Design review of a nanobody against a bacterial nucleotidyl transferase domain protein

The site on this target, a bacterial polymerase nucleotidyl transferase domain-containing protein, posed a problem of mixed chemistry. Its loops and strands set arginines beside acidic side chains, with a few nonpolar groups among them. A binder had to cover that surface without stranding polar groups away from water or forcing like charges together. All structures and binding effects described here came from computation, not measurement.

Target sequence, possibly one domain of the protein: MISWRVARLSPLETIVLAAFRRRLVDIVGARLTRTALFGSRARGEGDEDSDLDVFVLVEDLSAADRRAIVDAASDLALEHGLSVSPLVRDPRTFDRATPIARAIEREGVAL

Starting nanobody (VHH): EVQLVESGGGVVQPGGSLRLSCVASRIISSDHPMAWYRQTPGNQRDWLATINPGGDAAYADSVKGRFTVSRDNAKNTVYLQMNSLRPEDTALYYCRDSWRDYWGQGTLVTVSS

Computed backbone of the complex, before any changes:
């Protein structure tokens, strides 16, 4: 369930985000509960030098899960020259009162 | 405001079965991953199972093979079938909308001889 209709994303950025989401499903399967683009690119701001900030919510997140997700983002950056910056959280411990959590709720684009 | 209402809890003997239900007051369960958690006094809520909108499920090791999560999107309902129940399964059981951090009030399951 991924929306590709994000304003101001290039075709390459769209391909990379889809590939990243596929990697996420490979790593954590049905424990993946949410993926969302946030930050400047979700707001339609930024340029080719801007990070693709991606919120990743995983049930029962482990340290190994987190490492694999970061590695997947790094691999895509090396392959495509686009920086993917994941913010990886577990629903049990994610502090929803923080400014960044509120920004994700307000402006996040589901992937 | 979304309300999640768990039901189906009760007292059961070891080895027995129970089926829990979670009904959502709004149509959000069909588009969101839904999860079951349980809690004993003084402890954090433990994740048990998650089911995504497509029907794929994941389970904690402690319940794999004994518990099955399912959903009926037409009824905005998520189920937890619990088989081969053990005394350590005694807990307050919650369903959750993982995206929006909505919790139900919980339904109590007691497994005792």
């Amino acid at each position: 369930m991924i929306s590709w209709r994000v304003a101001r994303l290039s075709p390459l950025e769209t391909i990379v985000l889809a590939a990243f989401r596929r990697r996420l499903v490979d790593i954590v399967g049905a424990r993946l509960t949410r993926t969302a683009l946030f930050g400047s690119r979700a707001r339609g701001e930024g340029d080719e030098d801007s990070d693709l900030d991606v919120f990743v919510l995983v049930e029962d997140l482990s340290a190994a899960d987190r490492r694999a997700i970061v590695d997947a983002a790094s691999d895509l950056a090396l392959e495509h020259g686009l920086s993917v910056s994941p913010l990886v959280r577990d629903p049990r411990t994610f502090d929803r009162a923080t400014p960044i959590a509120r920004a994700i709720e307000r402006e996040g684009v589901a992937l | 405001e979304v309300q999640l209402v768990e039901s189906g809890g009760g007292v059961v003997q070891p080895g027995g079965s129970l089926r829990l239900s979670c009904v959502a007051s709004r149509i959000i369960s069909s588009d969101h991953p839904m999860a079951w958690y349980r809690q004993t006094p003084g402890n954090q809520r433990d994740w048990l199972a998650t089911i995504n909108p497509g029907g794929d499920a994941a389970y904690a090791d402690s319940v794999k093979g004994r518990f099955t999560v399912s959903r009926d999107n037409a009824k905005n309902t998520v189920y937890l079938q619990m088989n081969s129940l053990r005394p350590e399964d005694t807990a307050l059981y919650y369903c959750r909308d993982s995206w929006r951090d909505y919790w139900g009030q919980g339904t109590l399951v007691t497994v005792s001889s």

Residues are numbered sequentially along each chain, not by an antibody scheme. In the starting model, the binder's framework residues Tyr37 and Trp47 lay against the target loop bearing Glu59. CDR1 touched target Thr33, CDR2 reached Ala30 and Glu59, and CDR3 met Thr33, Arg34, Glu59, Pro91 and Arg96. Both chains had an Arg96. Each edit was made on the best design so far, initially this starting design.

Design 1. Changing serine 98 to tyrosine in CDR3 made the binder's predicted binding far worse. The serine had rested on target Thr33 and hydrogen-bonded to Glu59, while its backbone bonded to target Arg96. With tyrosine, no reliable binding arrangement emerged. Tyrosine retained a hydroxyl, but at the end of a large ring that probably did not fit.

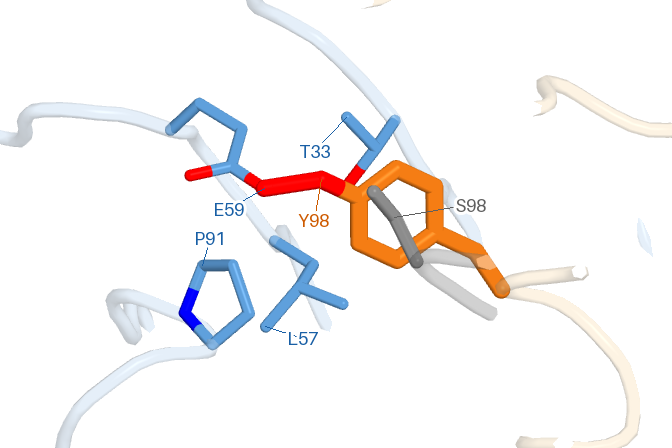
Serine 98 to tyrosine near target Thr33, Leu57, Glu59 and Pro91, with the old side chain gray, the new one orange and target residues blue. Here and below, any dashes link polar atoms that lie close in one sampled model; the text follows the consensus of the predictions, so the two can differ.

Design 2. The next edit was alanine 58 to tryptophan in CDR2. Predicted affinity fell far below that of the starting design. The alanine methyl had sat against Ala30 in a target loop, and the variant could not be placed with confidence. That close approach seemed to leave no room for an indole.

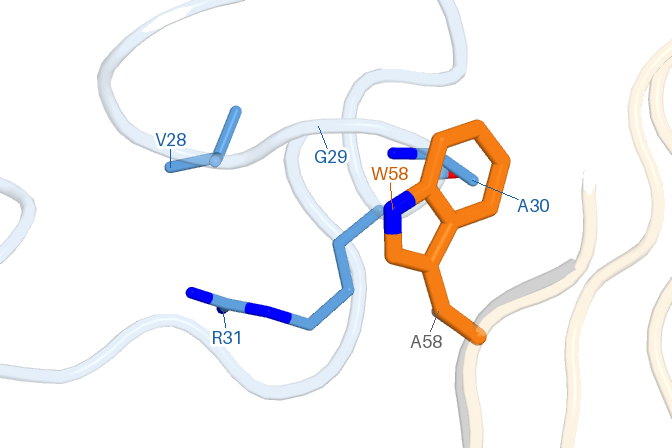
Alanine 58 to tryptophan, overlaid on the earlier pose, with target Val28, Gly29, Ala30 and Arg31.

Design 3. What arginine 96 to leucine in CDR3 did was leave predicted binding about as it was. The arginine had hydrogen-bonded to the backbone of target Pro91 but lay close to the target's own Arg96. Leucine only grazed Pro91. Elsewhere, binder Asp101 lost its salt bridge to target Arg96, while binder Asn52 and Trp99 gained hydrogen bonds to the target backbone. Losses and gains may have cancelled, and the edit was not kept.

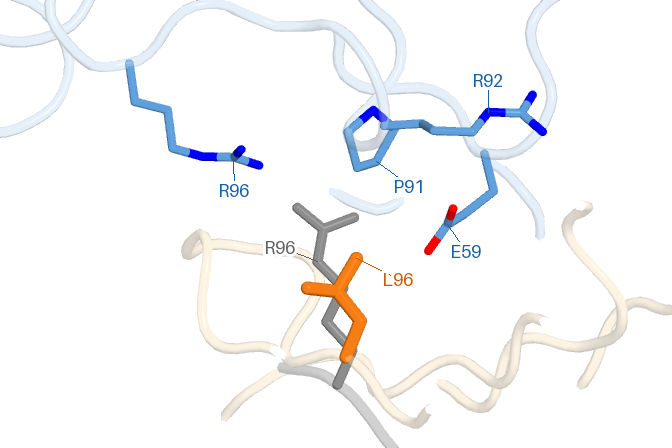
Arginine 96 to leucine with target Glu59, Pro91, Arg92 and Arg96.

Design 4. The aspartate 101 to leucine form, altered in CDR3, was predicted to perform better than the starting design. Aspartate had formed a salt bridge with target Arg96. Leucine instead nestled against target Leu57, Pro91, Phe94 and Arg96, and binder Tyr102 also came to rest on that arginine. The two Arg96 residues moved apart, although binder Ser98 lost a backbone hydrogen bond. In this setting, nonpolar contact may have outweighed the lost charge pair. This became the best design so far.

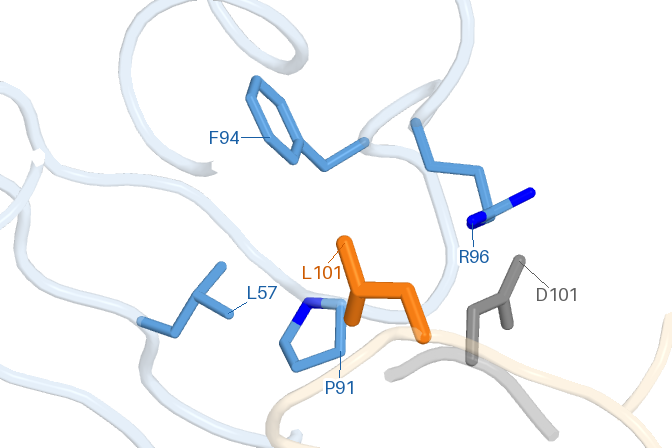
Aspartate 101 to leucine with target Leu57, Pro91, Phe94 and Arg96.

Design 5. With the binder's arginine 96 changed to glutamate, binding was expected to drop far below the best design so far. The arginine had lain on target Pro91 and bonded to its backbone, whereas the variant had no dependable pose. A carboxylate could not donate that bond, but its loss had been tolerated with leucine. Negative charge near a backbone carbonyl and target Glu59 was a likelier difficulty.

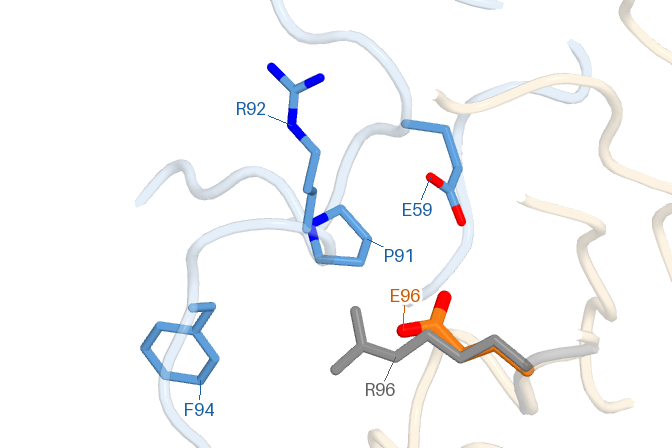
Arginine 96 to glutamate, overlaid on the earlier pose, with target Glu59, Pro91, Arg92 and Phe94.

Design 6. Changing the binder's arginine 96 to phenylalanine made it bind far worse in the prediction. The ring still lay against target Pro91, without the hydrogen bond. Binder Leu101 lost its hold on that proline, while binder Trp103 reached it and Trp99 touched target Ile2. The rigid ring may have pushed CDR3 into a poorer arrangement that the new contacts did not repay.

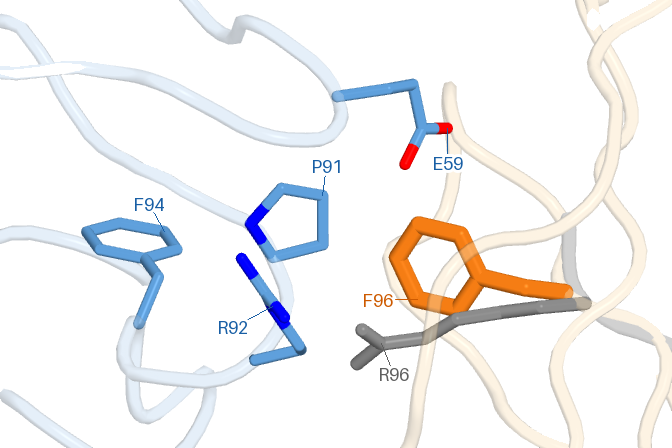
Arginine 96 to phenylalanine with target Glu59, Pro91, Arg92 and Phe94.

Design 7. Next came tyrosine 102 to tryptophan in CDR3, which neither raised nor lowered predicted affinity appreciably. Tyrosine had leaned on target Arg96, and tryptophan only brushed it. Aromatic rings often pair well with arginine, but the larger ring offered no evident advantage here, so tyrosine stayed.

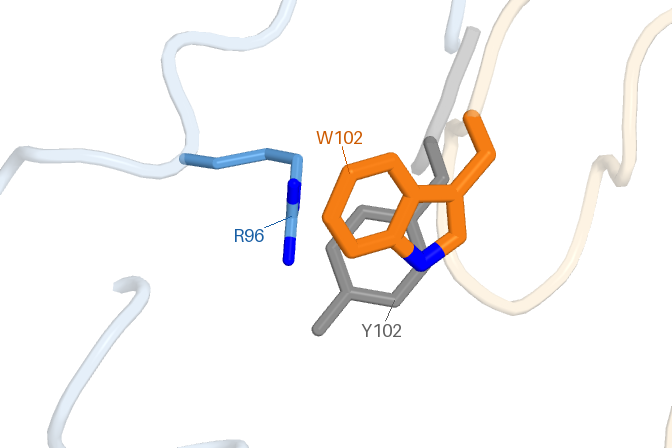
Tyrosine 102 to tryptophan with target Arg96.

Design 8. The effect of aspartate 56 to serine in CDR2 was to reduce predicted binding. Both side chains made only glancing contact with target Ala30. Binder Asn52 gained a hydrogen bond to the Ala30 backbone, while Tyr37 lost its packing against target Glu59. Removing a negative charge may have weakened attraction to the site's arginines, though the local contacts did not explain the decline.

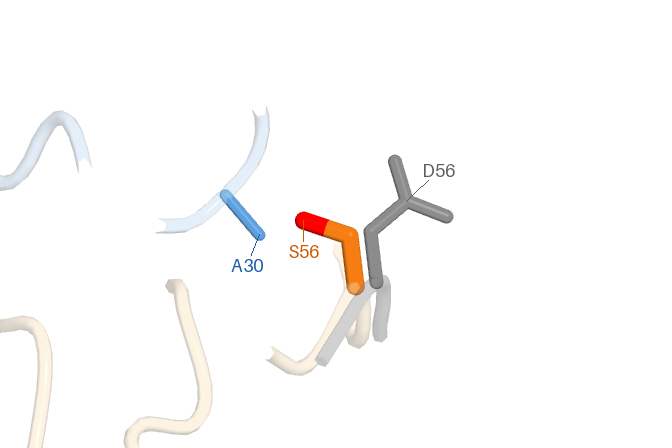
Aspartate 56 to serine with target Ala30.

Design 9. Against the target, the serine 98 to leucine form was predicted to perform far worse than the best design so far. The serine had fitted against target Thr33 and hydrogen-bonded to Glu59, and no convincing complex was found without it. Leucine added bulk and removed the hydroxyl. Together with the tyrosine result, this suggested a tight, polar space.

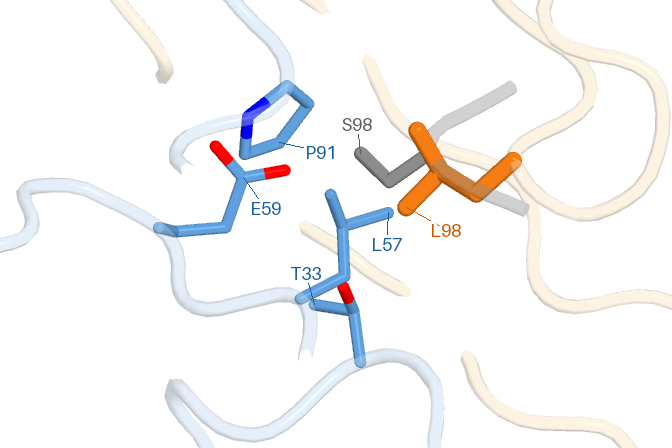
Serine 98 to leucine with target Thr33, Leu57, Glu59 and Pro91.

Design 10. Once tyrosine 102 was changed to arginine, binding was expected to decrease. The tyrosine's contact with target Arg96 disappeared, and the new side chain found no lasting partner, although binder Trp99 gained a hydrogen bond to the target Thr33 backbone. Since tryptophan had been tolerated with little contact, repulsion between the arginines seemed the more plausible cause.

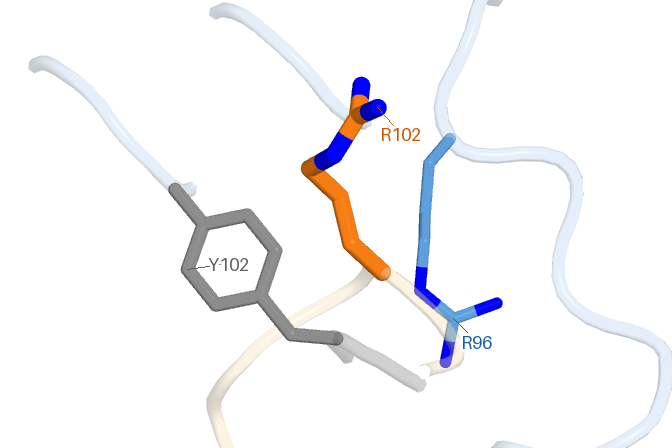
Tyrosine 102 to arginine with target Arg96.

Design 11. Changing threonine 50 to valine in CDR2 made the binder bind better in the prediction. Both residues sat against target Glu59, and no contacts changed elsewhere. Valine kept threonine's branched shape while replacing its hydroxyl with a methyl. That hydroxyl had shown no hydrogen bond to the target, so the edit may have avoided the cost of burying an unpaired polar group. The design carrying Val50 and Leu101 became the best so far.

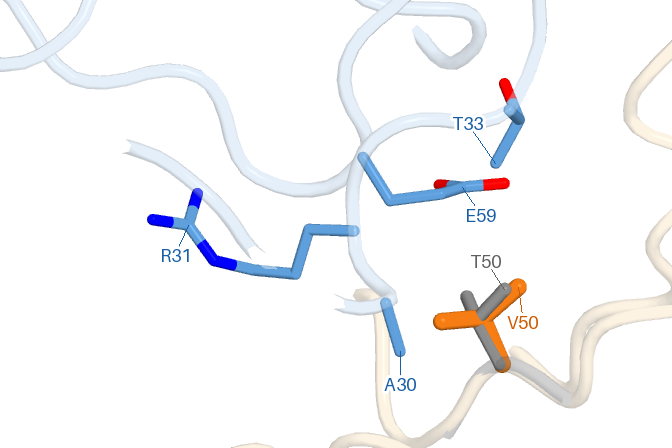
Threonine 50 to valine with target Ala30, Arg31, Thr33 and Glu59.

Design 12. The following edit, tryptophan 99 to leucine in CDR3, left predicted affinity about level. Leucine preserved the packing and backbone hydrogen bond with target Arg34 but lost the contact with Ala110. Binder Ala58 gained contact with target Arg31 and Ser98 bonded to Thr33, while binder Arg100 drew near the like-charged Arg34. The indole appeared dispensable, but the edit brought no gain and was set aside.

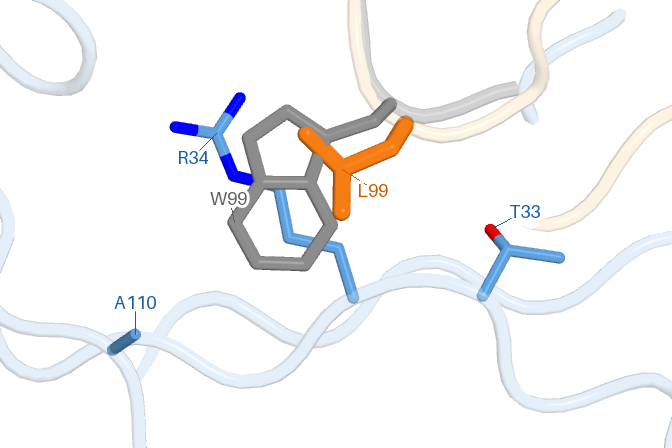
Tryptophan 99 to leucine with target Thr33, Arg34 and Ala110.

Design 13. What valine 50 to isoleucine did was sharply reduce predicted binding. Isoleucine kept the contact with target Glu59 and also reached Arg31. Although this added contact, the extra carbon probably crowded a space that valine had already filled.

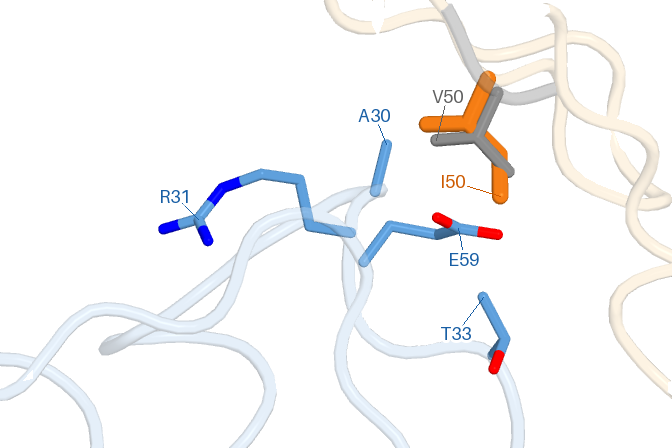
Valine 50 to isoleucine with target Ala30, Arg31, Thr33 and Glu59.

Design 14. The serine 98 to lysine form was predicted to perform far worse than the best design so far. Serine's contact with target Thr33 and hydrogen bond to Glu59 gave way to a complex that could not be modelled reliably. Lysine might in principle have paired with Glu59, but like tyrosine and leucine it was apparently too large.

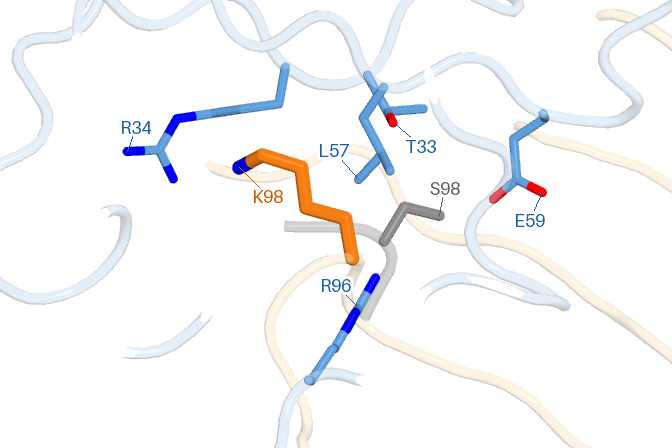
Serine 98 to lysine with target Thr33, Arg34, Leu57, Glu59 and Arg96.

Design 15. With alanine 58 changed to asparagine, binding was expected to decrease. Alanine had only skimmed target Ala30 and Arg31 in the best design so far. Asparagine pressed against Arg31 but gained no hydrogen bond for its amide. Considered alongside the steeper fall with tryptophan, this suggested that added size was unwelcome here.

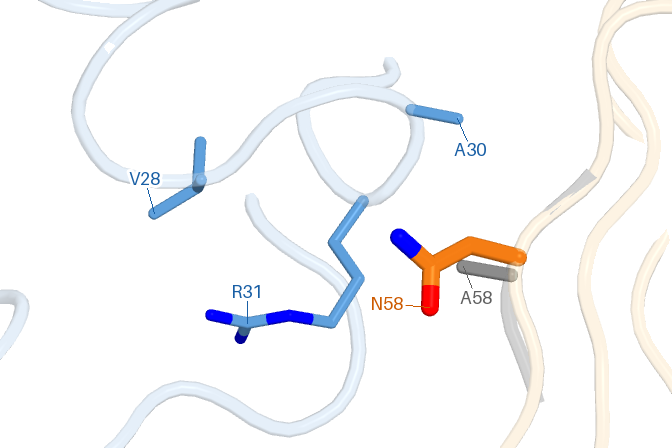
Alanine 58 to asparagine with target Val28, Ala30 and Arg31.

Design 16. Changing valine 50 to methionine made predicted binding far worse. Valine had sat against target Glu59, while the methionine variant yielded no trustworthy pose. Methionine's flexibility evidently did not make up for its length, which supported the size limit inferred from isoleucine.

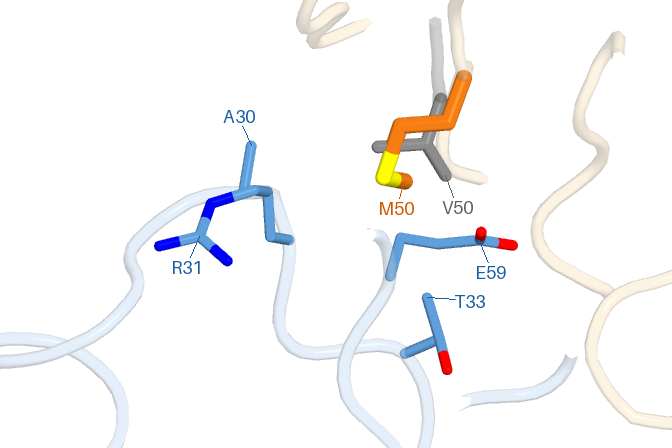
Valine 50 to methionine with target Ala30, Arg31, Thr33 and Glu59.

Design 17. The next edit was leucine 101 to aspartate, restoring the original residue. Predicted affinity rose, and this became the best design so far. Leucine had touched target Pro91, Phe94 and Arg96, whereas aspartate touched only Arg96, without its earlier salt bridge. The preference ran opposite to design 4, and the contacts did not explain why. Valine now occupied position 50 and may have altered how the binder sat, or the two comparisons may have reflected uncertainty in the predictions.

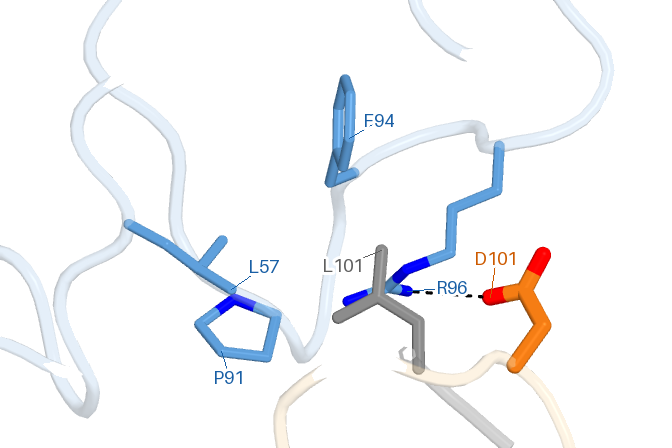
Leucine 101 to aspartate with target Leu57, Pro91, Phe94 and Arg96.

Design 18. Changing the binder's arginine 96 to lysine left predicted binding essentially unchanged. Lysine gave up the hydrogen bond to the target Pro91 backbone and hardly touched that residue, but it also avoided the close approach to target Arg96. As with leucine, these effects may have offset each other. Arginine was retained.

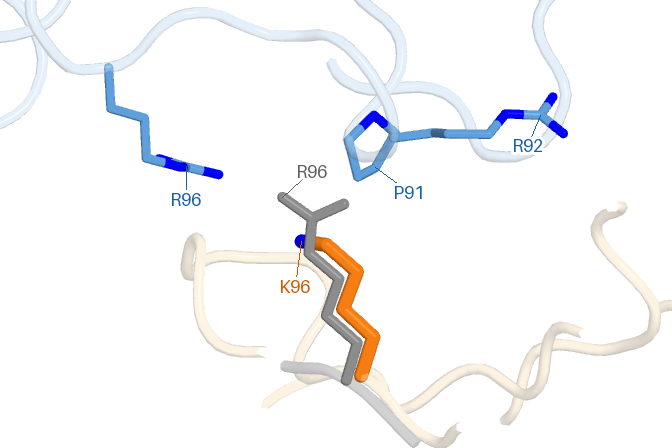
Arginine 96 to lysine with target Pro91, Arg92 and Arg96.

Design 17 was the best overall. It differed from the start only by threonine 50 to valine, yet it was predicted to bind far better, with a confidently modelled interface.

Final sequence: EVQLVESGGGVVQPGGSLRLSCVASRIISSDHPMAWYRQTPGNQRDWLAVINPGGDAAYADSVKGRFTVSRDNAKNTVYLQMNSLRPEDTALYYCRDSWRDYWGQGTLVTVSS

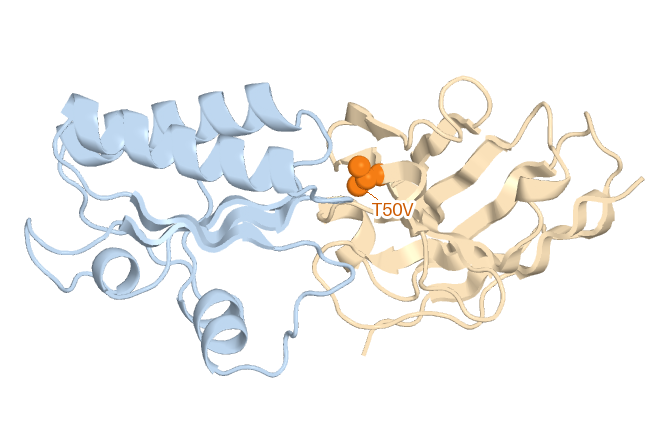
The whole final complex, with the target pale blue, the binder pale orange and the side chain that differs from the start as orange spheres.

The predictions favored a close fit around target Glu59 and Thr33. Binder Tyr37 and Ser98 hydrogen-bonded to Glu59, Trp47 and Val50 lay against it, and Pro33, Ser98 and Trp99 engaged Thr33. Around this center, binder Asn52 bonded to the target Ala30 backbone, the Arg45 backbone bonded to target Arg92, and Arg100 formed a salt bridge with target Glu105. Of these binder positions, only 50, 98 and 99 were varied.

The clearest predicted preferences were for a small polar serine at binder position 98, a compact nonpolar valine at 50 and alanine at 58. Every larger replacement at these positions fared worse. Aspartate was favored over serine at 56, and over leucine at 101 when Val50 was present. There was more latitude at 99, which accepted tryptophan or leucine, at 102, which accepted tyrosine or tryptophan, and at 96, which accepted arginine, lysine or leucine alongside Asp101. The predictions argued against glutamate or phenylalanine at 96 (both tried with Leu101), arginine at 102 and, above all, extra bulk at 50, 58 and 98.